# Binder edits against a bacterial nucleotidyl transferase domain protein

The target is a bacterial polymerase nucleotidyl transferase domain-containing protein.

Target sequence: MKSEELNVFRKLLAPIFRQKNVIKVVLFGSASRGSLTKKSDLDLMIIKETPKRFFDRYEEFDEIHALIKNRAIDILIYTPEELKNMSHRPFIKRILKEGKSIYEH

Starting binder sequence: SFEEKVKEILKRLEELLKKVKNNPDLYEDVLYWYVFIKFIEEYPKDHQIMFLRIAERLIEWVEEKVKELEKKQ

The two are predicted to dock like this:
């Protein structure tokens, strides 16, 4: 993804993340590496404090899908504690190593 | 179909669990996603589809890592 397009997404999504008290968002996958077509999926890891069960977290972020209609958007939502406890897992290490921060509180 | 894709993903995850049982970190990754996809029907369908795509990315990456580990043997 080109830096100009990334900045458009940052500006578009930041109000949503701020309103929902998101701590950090990491873009991962093909879009983070810049090796994709213009229509490639956006893979987002959202870091947020929440008492909700893992599966119950996603509905509040549905407005992101309504806002960005020209791409599939895939979301993983973890708490800081969960992310710390999973930091040894190779898939999580890959996301954190190769990902691009697109939002920080 | 969506249901056929879920069954395909679950079969691939089951096969990977056998291949990575001696690698605790990879096993934990694969097991987490296996359980996650097994209960996927409890989510609205549009959320299910994105989780399937992410599971596929993990499966492909783990398959690559397994091939790398097999070459070292």
């Amino acid at each position: 993804m080109k830096s100009e397009e990334l900045n458009v997404f940052r500006k578009l999504l930041a109000p949503i993340f701020r309103q929902k008290n998101v701590i950090k968002v990491v873009l991962f996958g093909s879009a983070s590496r810049g090796s994709l077509t213009k229509k490639s999926d956006l893979d987002l890891m959202i870091i947020k404090e929440t008492p909700k069960r893992f599966f119950d977290r996603y509905e509040e972020f549905d407005e992101i899908h309504a806002l960005i209609k020209n791409r599939a958007i895939d979301i993983l939502i973890y708490t800081p504690e969960e992310l710390k406890n999973m930091s040894h897992r190779p898939f999580i290490k890959r996301i954190l190593k190769e990902g691009k921060s697109i939002y920080e509180h | 179909s969506f249901e056929e894709k879920v069954k395909e993903i679950l079969k691939r995850l089951e096969e990977l669990l056998k291949k990575v049982k001696n690698n605790p970190d990879l096993y934990e990754d694969v097991l987490y996603w296996y359980v996650f996809i097994k209960f996927i029907e409890e989510y609205p369908k549009d959320h299910q589809i994105m989780f399937l795509r992410i599971a596929e990315r993990l499966i492909e990456w783990v398959e690559e890592k397994v091939k790398e580990l097999e070459k070292k043997q």

All structures and binding effects described here are computed, and none is measured.

## W33V

The first variant shortens W33, a helix 2 residue of the binder that packs against target L76. Predicted binding is weaker than for the starting design, which remains the baseline. The variant has no reliable bound pose, so its contacts cannot be read. Valine is probably too short to fill the space beside L76.

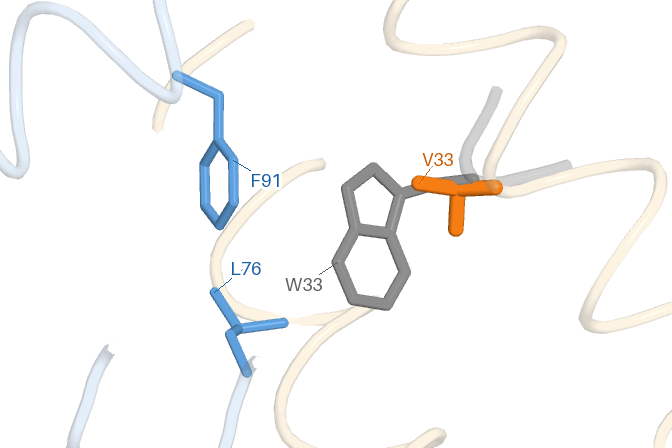
W33V with target L76 and F91; in the close-ups, the old side chain is gray, the new one orange and target residues blue. Dashes in these pictures mark polar contacts in a single prediction; only those that persist from model to model count as bonds in the text.

## W61F

Binder W61, in helix 3, rests on target P90, F91 and R94. Replacing it with phenylalanine gives a large predicted gain, and this variant becomes the baseline. F61 keeps the same partners, while binder K65 now lies near target R94, a pairing of like charges that should not help. The smaller ring may fit this patch better, although the contacts alone do not explain the gain.

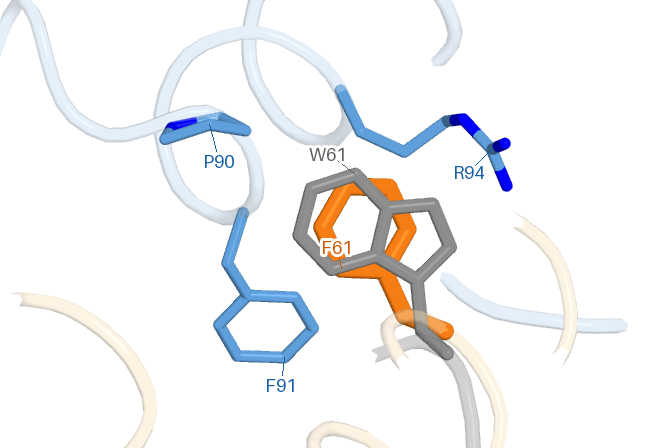
W61F with target P90, F91 and R94.

## M50H

In binder helix 3, M50 packs against target Y58, D74 and I75. Histidine here is predicted to weaken binding and is not kept. H50 touches target H65 and D74 and hydrogen bonds to D74 and the I73 backbone, and binder R53 gains a salt bridge to target D41. However, position 50 leaves Y58 and I75, and binder F51 leaves target F54. The new polar contacts apparently fail to repay the lost hydrophobic packing.

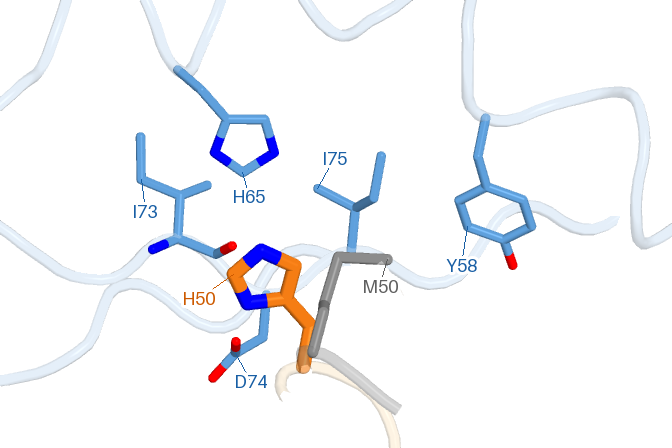
M50H with target Y58, H65, I73, D74 and I75.

## M50V

This variant puts valine in place of the same methionine, which spans target Y58, D74 and I75. The result is a large predicted loss, with no dependable model of the complex, and M50 stays. Taken with M50H, this suggests that the site needs a side chain that is both nonpolar and long. Branched valine also suits a helix less well.

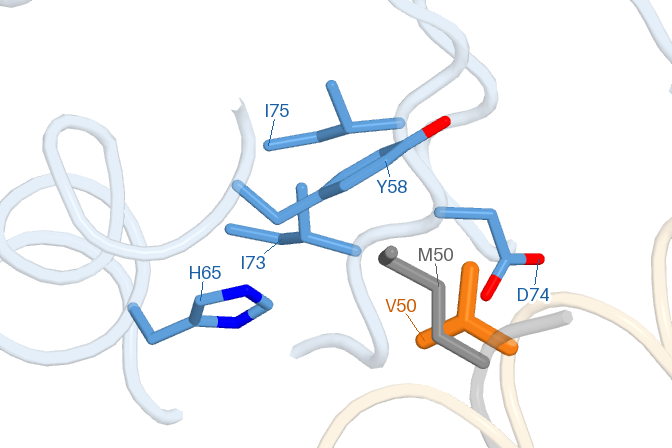
M50V with target Y58, H65, I73, D74 and I75.

## R57H

Binder R57, in helix 3, forms salt bridges with target D41 and D43 in the baseline. With histidine in its place, predicted binding is essentially unchanged, and the baseline stands. H57 lacks the salt bridges but packs against D43 and hydrogen bonds to it, which may compensate.

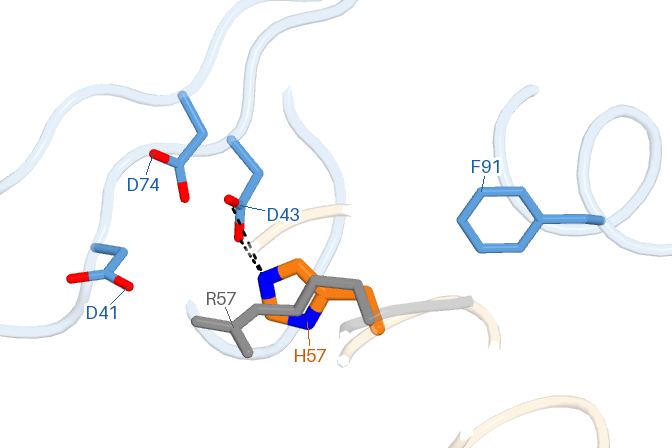
R57H with target D41, D43, D74 and F91.

## L26K

The edit introduces lysine at binder L26, a helix 2 residue lying against target P90. Predicted binding is much weaker, so leucine is retained. No trustworthy pose emerges. A plausible reason is that the proline ring favors a nonpolar neighbor, and a positive charge may also be unwelcome on a stretch of target that carries R89 and R94.

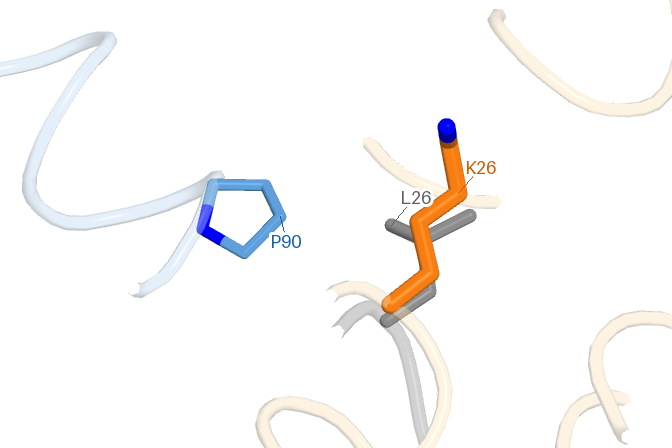
L26K with target P90.

## L58F

Binder L58 packs against target F91 from helix 3. Phenylalanine at this position is predicted to strengthen binding, and it joins F61 in the baseline. F58 still contacts F91, while binder D29 shifts its packing from target F91 to P90. The aromatic ring probably covers F91 more fully than leucine does.

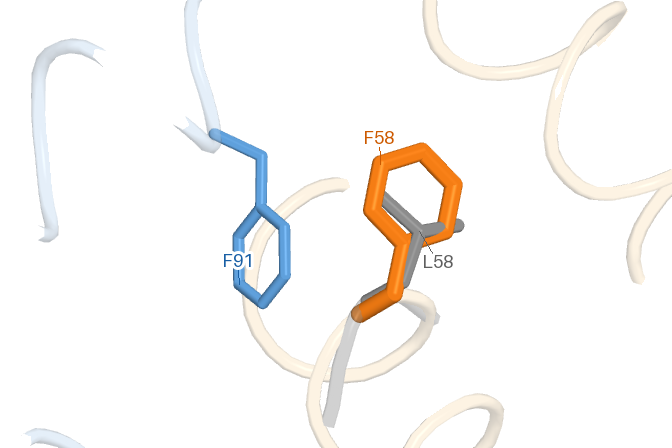
L58F with target F91.

## E28Q

In binder helix 2, E28 packs against and hydrogen bonds to target H88, and it forms a salt bridge with R89. Swapping the acid for its neutral amide produces a large predicted loss, and the edit is dropped. Q28 only grazes H88, and binder D29 loses its packing on target P90. Because glutamine is nearly the same size as glutamate, the missing charge is the likely cause.

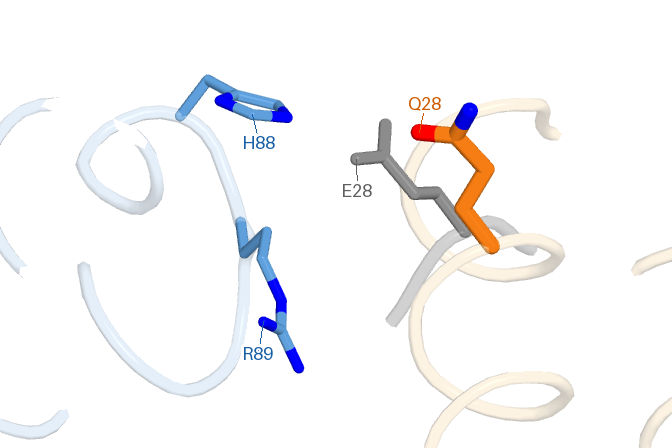
E28Q with target H88 and R89.

## R53I

This variant places isoleucine at binder R53, a helix 3 residue that packs against target A72 and D74 and forms a salt bridge with D74. The edit is predicted to weaken binding greatly and is discarded. The binder's placement on the target becomes uncertain. A short hydrocarbon side chain cannot pair with D74 and may leave that charge poorly satisfied.

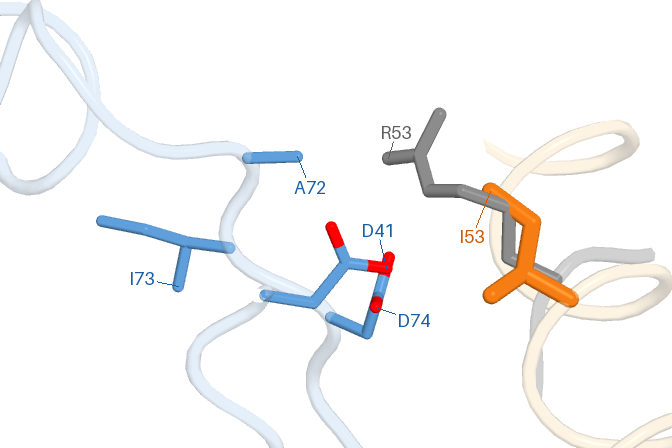
R53I with target D41, A72, I73 and D74.

## H47R

Binder H47, in helix 3, lies against target Y58 and hydrogen bonds to D62. Arginine makes little difference to predicted binding and is not adopted. R47 preserves the Y58 packing and forms a salt bridge with D62, while binder W33 loses contact with target L76. These changes may offset each other, or an exposed salt bridge may be worth little more than the hydrogen bond.

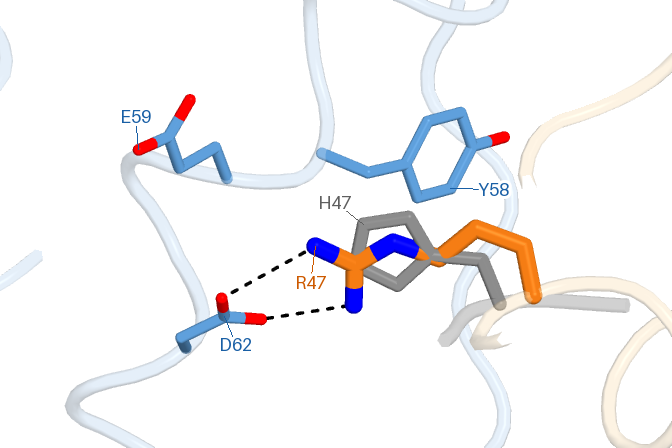
H47R with target Y58, E59 and D62.

## R57K

Lysine replaces binder R57, the salt-bridge partner of target D41 and D43. The variant shows a predicted gain and becomes the baseline, which now carries K57, F58 and F61. K57 packs against D41 and D43, keeps both salt bridges and also pairs with target D74. Since histidine matches arginine here, charge alone seems an incomplete explanation. The compact amine of lysine probably sits better among these aspartates.

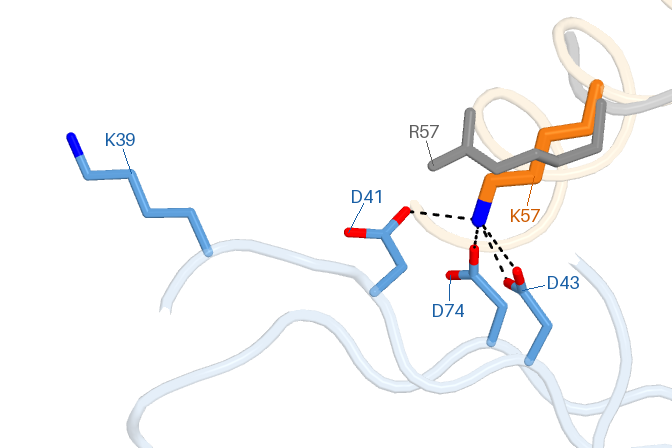
R57K with target K39, D41, D43 and D74.

## W33M

This edit exchanges binder W33, still packed against target L76, for methionine. Predicted binding is weaker, and tryptophan stays. M33 makes no consistent contact with the target. Elsewhere, binder E28 loses its salt bridge to target R89, and binder P44 loses the packing it has on target F55 in the baseline. As both valine and methionine fall short, the broad, rigid ring appears to matter more than hydrophobicity alone.

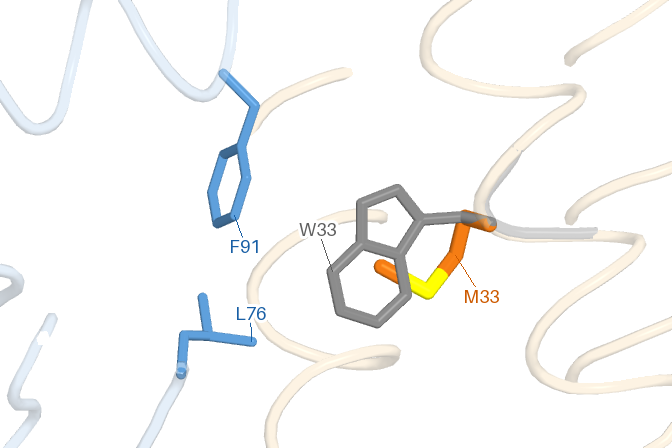
W33M with target L76 and F91.

## I40V

Binder I40 sits in helix 2 and has no persistent contact with the target. Trimming it to valine leaves predicted binding about level, and the baseline is unchanged. V40 also stays clear of the target, as might be expected for a conservative edit outside the contact surface.

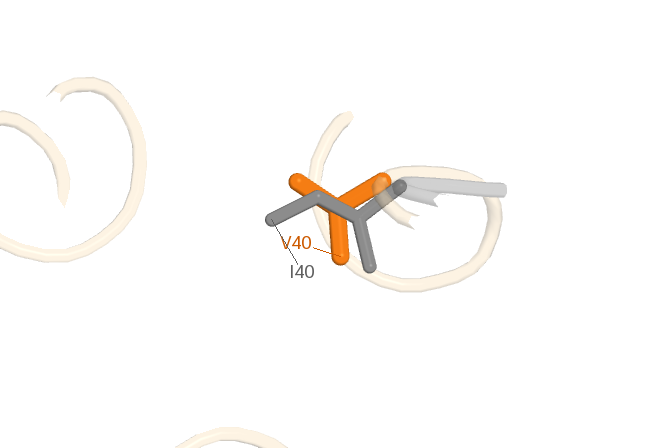
I40V, with no target residue near enough to be drawn.

## E28A

Alanine replaces binder E28, the partner of target H88 and R89. A predicted loss follows, and glutamate is kept. A28 has no stable target contact, and packing on target F55 passes from binder P44 to binder F36. Both neutral replacements at position 28 do worse than glutamate, which supports a role for the negative charge. The contacts do not explain why the predicted loss is larger with glutamine.

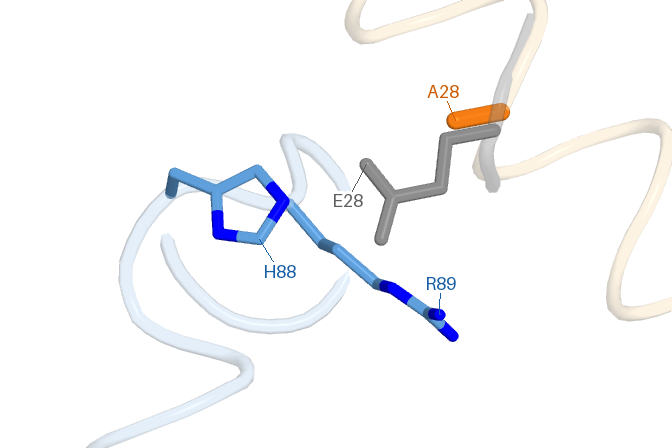
E28A with target H88 and R89.

## F36I

Binder F36, in helix 2, packs against target F54. The change to isoleucine is roughly neutral for predicted binding and is not carried forward. I36 maintains the F54 contact, although binder P44 comes away from target F55. An aromatic ring appears unnecessary at this position.

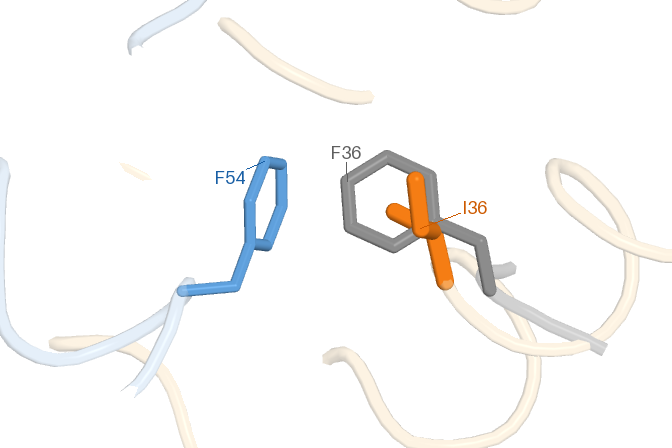
F36I with target F54.

## P44L

This variant substitutes leucine for P44, a binder loop residue that touches target F55. Predicted binding stays much the same, so the baseline keeps proline. L44 also packs against F55, and binder F36 gains a contact with it. Either nonpolar side chain seems adequate at this edge of the interface.

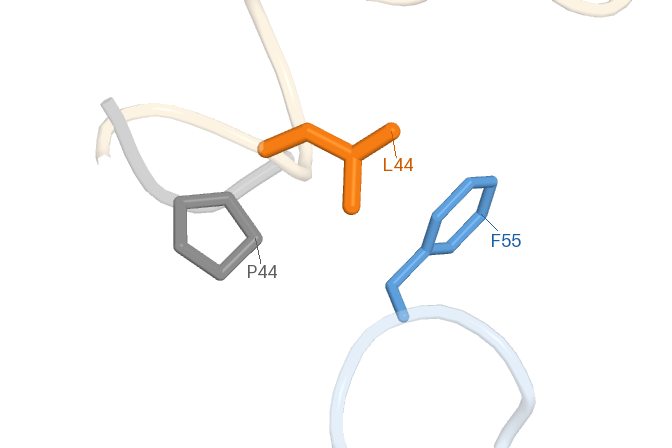
P44L with target F55.

## F58L

Binder F58, which packs against target F91, is returned to the original leucine, this time with K57 present. The reversal is predicted to weaken binding, and F58 is retained. L58 still touches F91. Binder D29 moves from target P90 back to F91, binder E28 gains packing on target R89, and binder F36 replaces P44 against target F55. The result agrees with L58F and suggests that the larger ring helps with either arginine or lysine beside it.

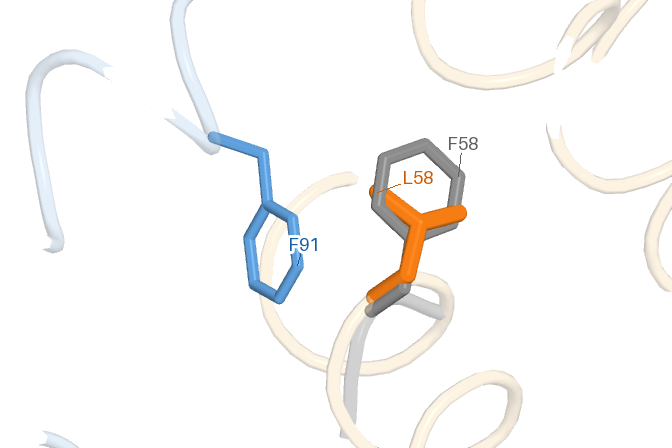
F58L with target F91.

## F36K

Here lysine takes the place of binder F36, the helix 2 neighbor of target F54. There is no appreciable change in predicted binding, and the baseline stays as it is. K36 packs against both F54 and F55, probably through its hydrocarbon stem while the amine remains in solvent. Together with F36I, this marks position 36 as tolerant.

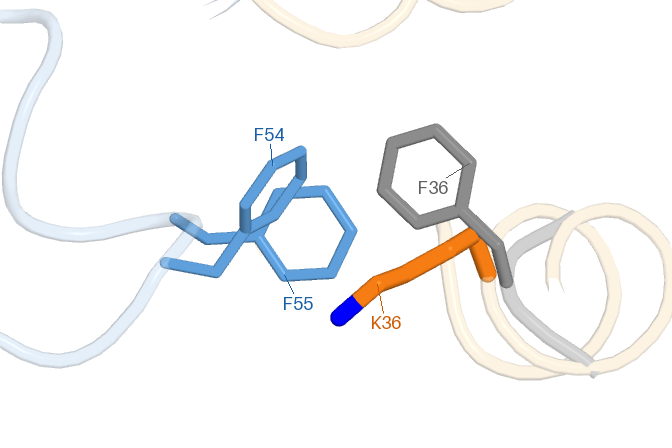
F36K with target F54 and F55.

## Final design

The best design combines W61F, L58F and R57K. Its predicted binding is much stronger than that of the starting design, and its interface is modelled with confidence.

Final binder sequence: SFEEKVKEILKRLEELLKKVKNNPDLYEDVLYWYVFIKFIEEYPKDHQIMFLRIAEKFIEFVEEKVKELEKKQ

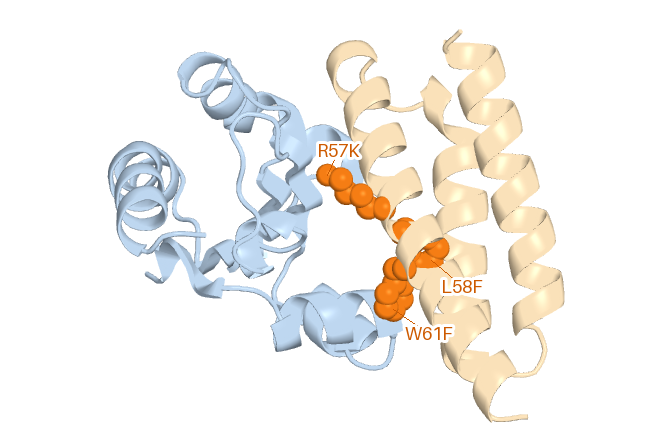
The final complex, with the target pale blue, the binder pale orange and side chains that differ from the start shown as orange spheres.

## What the target wants from a binder

Around target P90 and F91, the predictions favor closely fitted nonpolar side chains: phenylalanine at binder positions 58 and 61, and leucine at 26. Size has to suit the position, as phenylalanine outperforms the smaller leucine at 58 but also the larger tryptophan at 61. Near target L76 they favor tryptophan at binder position 33, and against target Y58 and I75, a long, nonpolar methionine at 50.

The predictions also favor complementary charges at particular sites. Binder E28 pairs with target R89 and contacts H88, binder R53 pairs with target D74, and binder K57 sits among target D41, D43 and D74. Binder positions 36, 40, 44 and 47 tolerate the replacements tried, with no clear predicted benefit.

On this computed evidence, the edits to avoid on the binder are neutralizing E28, making R53 hydrophobic, placing lysine at 26, shrinking W33 or F58, and giving position 50 a short or polar side chain. Added hydrogen bonds or salt bridges do not by themselves ensure stronger predicted binding, particularly when hydrophobic packing is lost along the way.